Client: The target is the DUF4166 domain-containing protein from Vannielia litorea: MTSPFAEALGADFTRLPPAVQALHAGPGRWAGQAEVTRGSHPLARLGLALGHFPPAGRGPVTVEIAPEGQGEAWVRRFGTHEMRSHIAPGPVERIGAITVALRLTADPEGISIAIDSTRAFGLPIPGWLAPRSISREGVDAQGRFTFDIGARLPGGALLIRYTGWLAPA

The starting nanobody is: EVQLQESGGGLVQAGGSLRLSCAASGSTSSILAMGWYRQAPGKQREVVAVIASGGITLYVDSVKGRFTISRDNAKNTVYLQMNSLKPEDTAVYYCNVYVGGGPDGTEWGKGTLVTVSS

Predicted complex (target, then binder):
Amino acid sequence: MTSPFAEALGADFTRLPPAVQALHAGPGRWAGQAEVTRGSHPLARLGLALGHFPPAGRGPVTVEIAPEGQGEAWVRRFGTHEMRSHIAPGPVERIGAITVALRLTADPEGISIAIDSTRAFGLPIPGWLAPRSISREGVDAQGRFTFDIGARLPGGALLIRYTGWLAPA
Amino acid sequence: EVQLQESGGGLVQAGGSLRLSCAASGSTSSILAMGWYRQAPGKQREVVAVIASGGITLYVDSVKGRFTISRDNAKNTVYLQMNSLKPEDTAVYYCNVYVGGGPDGTEWGKGTLVTVSS
């Protein structure tokens, strides 16, 4: 079964760094380190609660990826905090009460991830409230998968950012 | 835990109005949002309107301008004012609360039937 990211990227997927291809090759277990920064704006705090985003801090992270329906279940654990999402073809990601339609762009160094639209509780979020992505996946000098995933509110206030690296667990 | 009790359903002619109420009781301090969903015969349950903490409201497009969701925080009660009702609004309407903790962090009422005759 092809991962939703690999399916969306098509031929461009095969030109990505090996670690990025491996992470998105399908089911697997990954472990590494992450740093989480949370926004403080009241709307950001609400969005973080609706998506069960992790608390701020540094520490170990694990990612389990398994088949679920037509897509994948992703279980990210930041220490003892579990953040579960489902990634369907499109790709479309559901995280708690939040659903985002993603647009992926590949280059030789990694993947840039944009948000085309956002829903909460299945309802569309108007553009003046919808988050903007600041997200990228890549590799470090050691060849490890890296992530720098985040979003801002339209006015520029940070919603969340988590950065780090993963290796096979 | 949160318990939910809906009221206000019934039979109404097209163009008419109804107001649904849903009172929440129990562990209500953790409620992040309250909403209304509906299920027509033979169809899947669909979201109608949600009011989140802080007062942000969201609506499905088919009810915008006709339905208004509101909340009385002192009574932990959510309302759905339904105006200009159409036969396609006929459904069982369910109250719902979201307390966080992922998709299964929600609690549902038993539903109240709304029938709109032509």

Consultant: The structures and binding effects, however plausible, are computed rather than measured.

Client: Suppose V50->M is present, numbering sequentially along the chain. Does the nanobody become a poorer binder?

Consultant: Yes, a far poorer one, by prediction. Its V50, in CDR2, rests against target F121 and L123. With methionine no reliable pose emerges, suggesting that this spot suits a compact side chain.

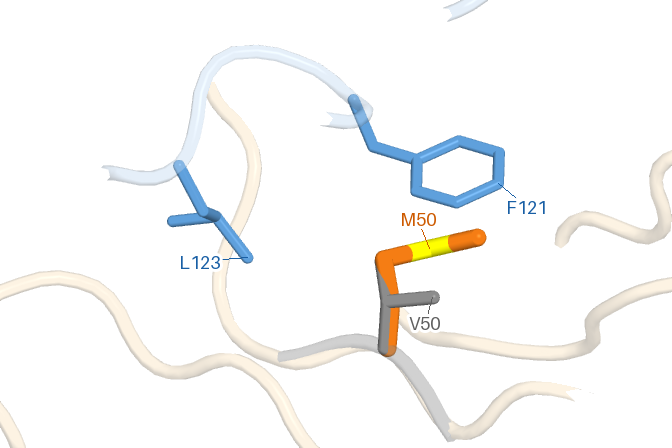
V50->M overlaid on the earlier pose near target F121 and L123, with the old side chain gray, the new orange and target residues blue. Each close-up shows one of several predicted models, with close polar atoms joined by dashes; the text follows the consensus of the predictions, so the two can differ.

Client: With I56->G, Y98->M and G101->K, how would it fare?

Consultant: Likely far worse than the baseline, with no dependable pose. Binder I56 covers target L43 and L129, while Y98 and the G101 backbone, in CDR3, hydrogen-bond to target H52. Removing the isoleucine and the ring plausibly costs nonpolar contact.

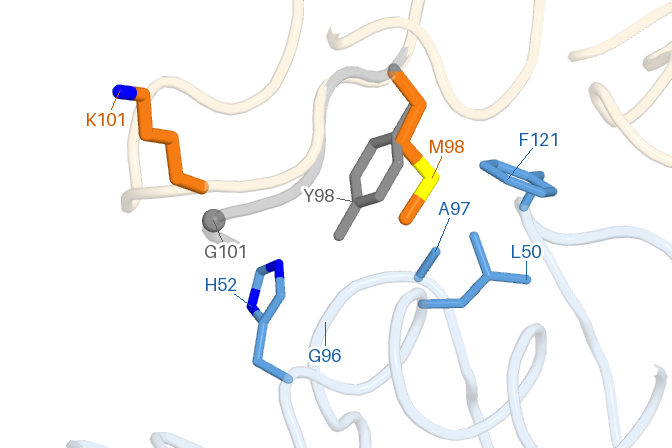
Y98->M and G101->K overlaid on the earlier pose near target L50, H52 and F121.

Client: Imagine only L32->V, in CDR1. How does affinity compare?

Consultant: Predicted affinity is higher, so this becomes the baseline. Valine touches target A49 and L50 just as leucine does. Elsewhere, binder A52 gains target L46 and Y98 shifts a hydrogen bond, but the contacts don't clearly explain the improvement.

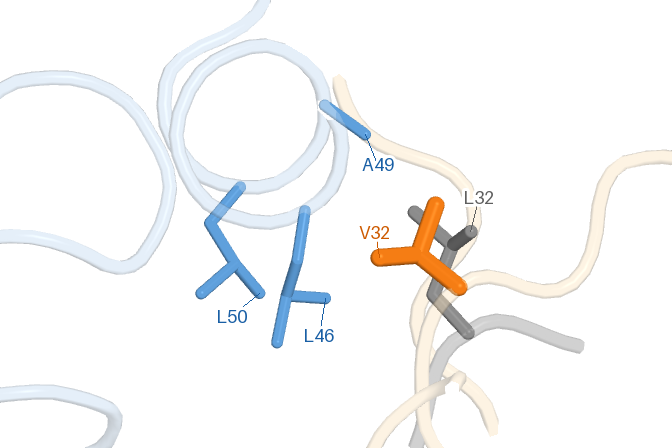
L32->V beside target L46, A49 and L50.

Client: Do S53->L, I56->Y and L58->Y do anything to binding?

Consultant: Yes, they are predicted to weaken it greatly. Binder S53 grazes target L46, I56 meets L43, and L58 lies on L123 and I125. The variant finds no trustworthy pose, perhaps because larger side chains crowd CDR2.

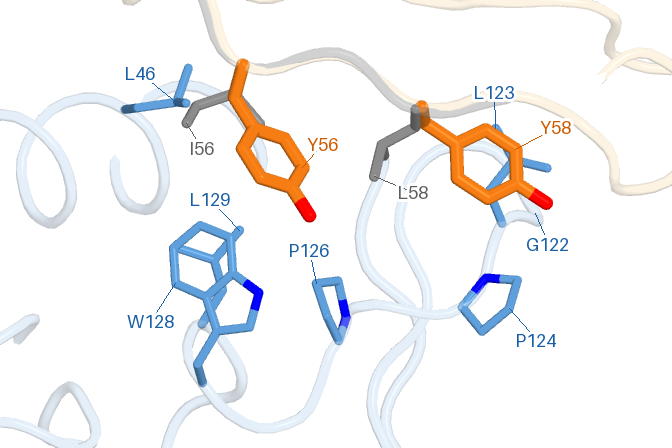
I56->Y and L58->Y overlaid on the earlier pose near target L46, L123 and L129.

Client: Suppose we have G54->A, Y98->F and D104->F. A poorer binder?

Consultant: No, a better one in the model, and the new baseline. Binder F98 loses tyrosine's hydrogen bonds but keeps target L50, A97 and F121. Previously unengaged, position 104 now reaches target F121, and 54 brushes L43 and L46. Added nonpolar contact may help, though no mutation is isolated.

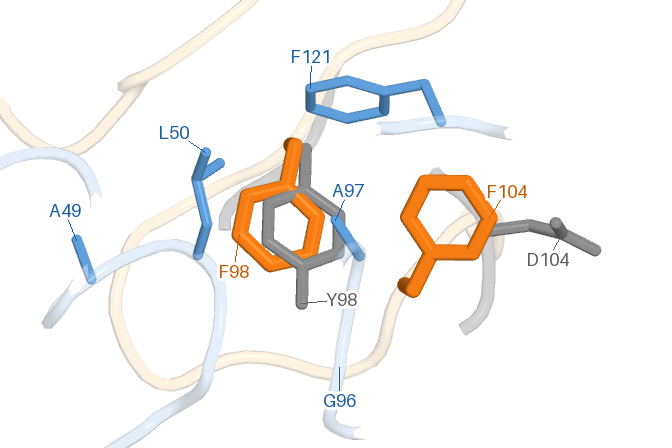
Y98->F and D104->F near target L50, A97 and F121.

Client: How would it fare with S53->M, I56->F and L58->F?

Consultant: Likely far worse, without a credible pose. Rings again replace the branched binder residues lying on target L43, L129 and L123. Since phenylalanine is nonpolar too, shape or bulk may be the problem, including at 53.

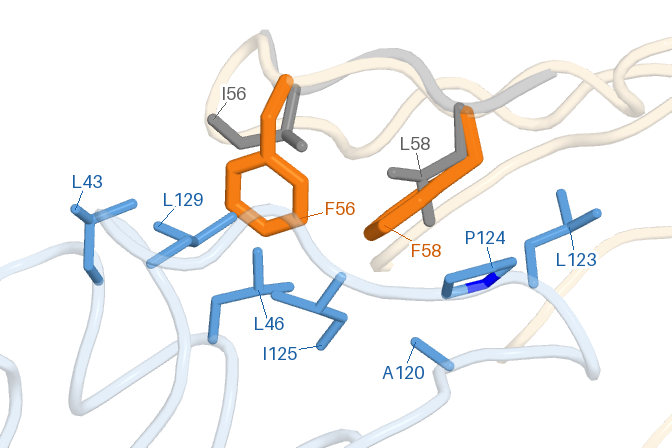
I56->F and L58->F overlaid on the earlier pose near target L43, L123 and L129.

Client: Imagine S53->V, F98->A and G100->W. How does affinity compare?

Consultant: It is predicted to be much lower. Binder A98 keeps target F121 but loses L50 and A97, probably leaving a gap. Binder W100 settles on target A49 while V32 loses it, and V53 still only skims L46.

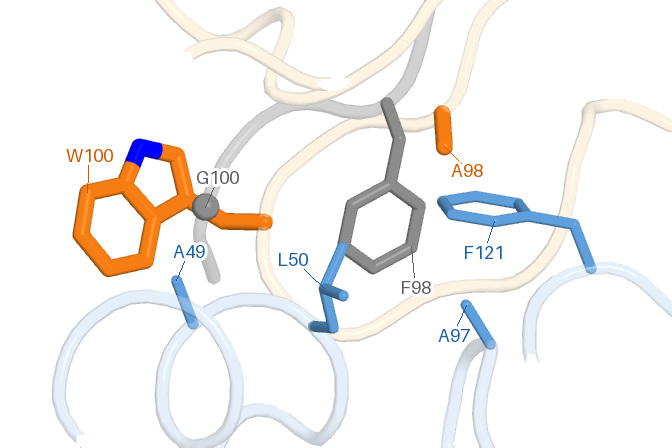
F98->A and G100->W near target A49, L50, A97 and F121.

Client: Do S53->I, F98->Y and F104->D affect binding?

Consultant: Yes, they weaken predicted binding. Binder Y98 regains hydrogen bonds to target H52 and the L50 and A97 backbones, but D104 loses F121 and I53 drifts from L46. The extra hydrogen bonds apparently don't compensate.

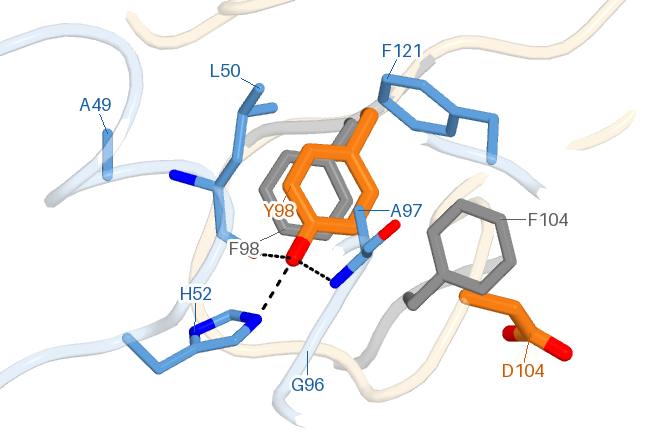
F98->Y and F104->D near target L50, H52, A97 and F121.

Client: Suppose A52->L, V99->P and T106->R are present. Is it poorer?

Consultant: No, it is predicted to be better, and all three join the baseline. Binder L52 keeps alanine's contact with target L46, perhaps filling the space better. Positions 99 and 106 stay off the target, though proline could stiffen CDR3. Binder I56 loses target L43 and F104 loses F121, so the contacts leave the gain unexplained.

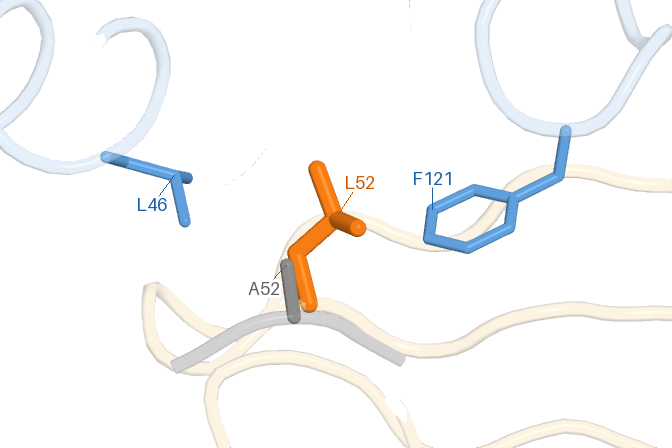
A52->L beside target L46 and F121.

Client: How would it fare carrying V32->L, V50->E and A54->G?

Consultant: Likely far worse, with no convincing pose. Binder V32 touches target A49, and A54 brushes L43 and L46. My suspect is glutamate, which puts a charge where V50 meets the nonpolar ring of target F121.

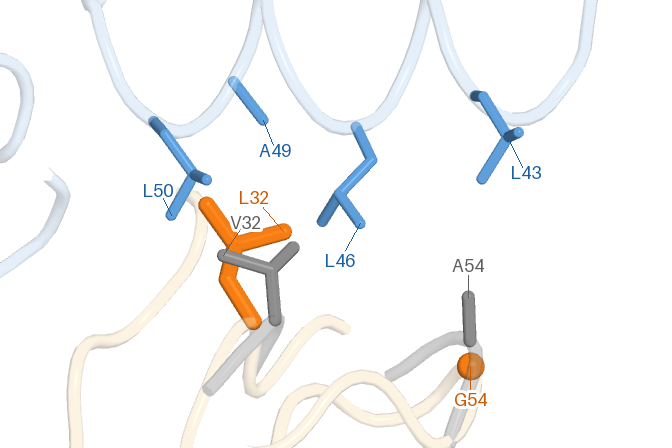
V32->L and A54->G overlaid on the earlier pose near target L43, L46, A49 and L50.

Client: Imagine V32->L and A54->G with F98->Y instead. How does affinity compare?

Consultant: Predicted affinity is roughly unchanged, so the baseline stays. Binder L32 adds target L46 and L50, G54 loses its light touch, and Y98 adds a hydrogen bond to the L50 backbone. Tolerance of the two shared mutations further implicates the previous variant's glutamate.

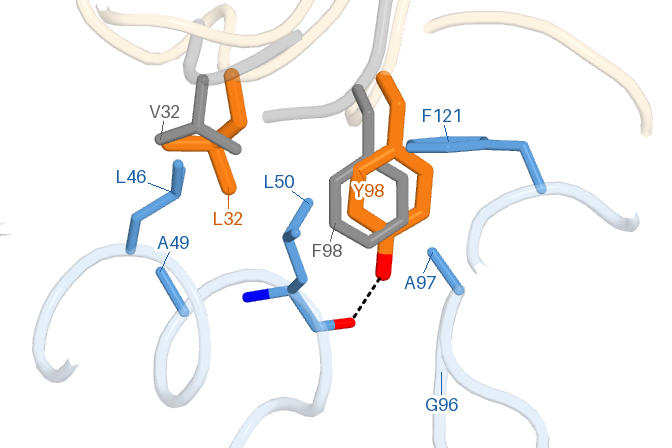
F98->Y and V32->L near target L46, L50, A97 and F121.

Client: Do L52->Y, S53->I and F98->R change binding?

Consultant: Yes, predicted binding weakens sharply, and no reliable pose remains. Tyrosine may crowd target L46, where binder L52 sits and S53 grazes, while arginine brings charge to the nonpolar patch of target L50, A97 and F121.

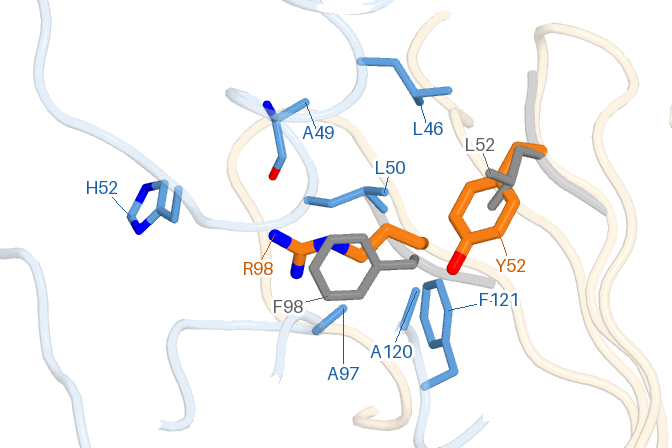
L52->Y and F98->R overlaid on the earlier pose near target L46, L50 and F121.

Client: Suppose I56->L, F98->R and G100->I. A poorer binder?

Consultant: Yes, much poorer by prediction. Binder L56 keeps isoleucine's contact with target W128, but R98 loses L50 and A97, and I100 loses glycine's faint touch on A49 and H52. Losing the ring at 98 is again a plausible cause.

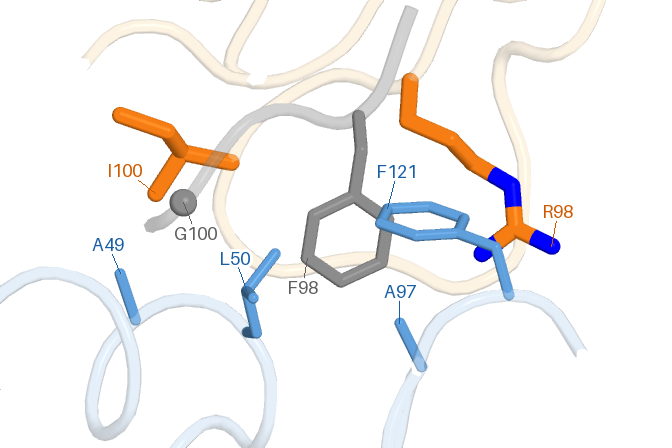
F98->R and G100->I near target A49, L50, A97 and F121.

Client: How would it fare with V32->L, G100->L and G105->S?

Consultant: Likely better, making this the baseline. Binder L32 adds target L50 to A49, L100 only skims A49, and position 105 stays clear. Binder F104 also gains target L50 and F121, so CDR3 may be seated better, though the credit is shared.

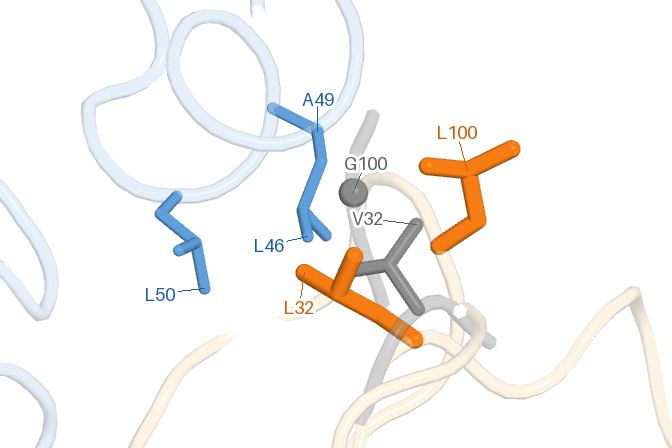
V32->L and G100->L near target L46, A49 and L50.

Client: Imagine L58->G, F98->P and G101->Y. How does affinity compare?

Consultant: It is predicted to be far lower, with no dependable pose. Glycine removes the binder side chain covering target L123 and I125, and proline removes the ring on F121. Tyrosine may crowd the loop where G101 brushes target H52.

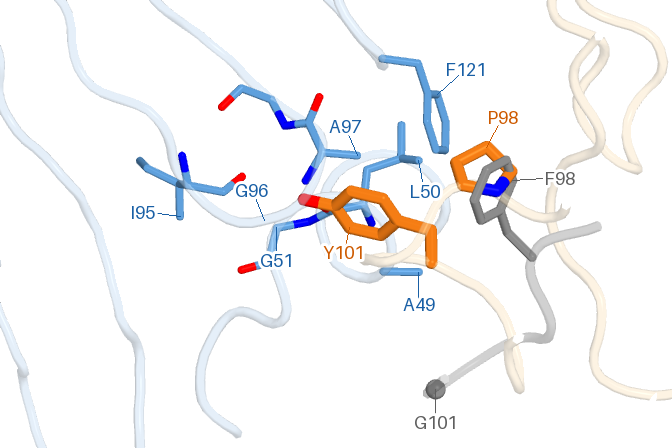
G101->Y and F98->P overlaid on the earlier pose near target L50, A97 and F121.

Client: Which design is best overall?

Consultant: The current baseline, predicted to bind far better than the start, with a confidently modelled interface. It carries A52->L, G54->A, Y98->F, V99->P, G100->L, D104->F, G105->S and T106->R, with leucine restored at 32.

Its sequence is: EVQLQESGGGLVQAGGSLRLSCAASGSTSSILAMGWYRQAPGKQREVVAVILSAGITLYVDSVKGRFTISRDNAKNTVYLQMNSLKPEDTAVYYCNVFPLGGPFSREWGKGTLVTVSS

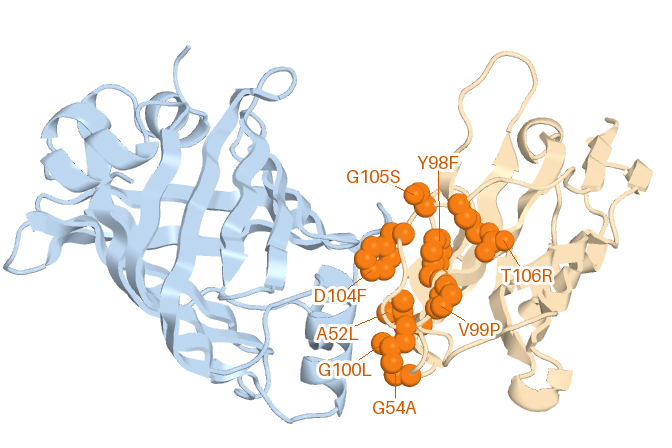
The final complex, with the target pale blue, the binder pale orange and side chains differing from the start as orange spheres.

Client: What does this target want from a binder?

Consultant: The predictions favor well-fitted nonpolar side chains around target F121, which binder A33, V50, L52, F98 and F104 all touch. Position 98 suits phenylalanine or tyrosine, and F104 extends to target L50, H52, G96 and A97.

They also favor branched aliphatic residues nearby: binder L32, or valine, on target A49 and L50; L52 on L46; I56 on W128; and V47 and L58 on L123. The binder's G102 backbone hydrogen-bonds to target H52.

Avoid methionine or glutamate at binder position 50. On evidence from combined mutations only, also avoid losing the ring at 98, enlarging S53 or G101, aromatics at 52, and aromatics or glycine at 56 and 58.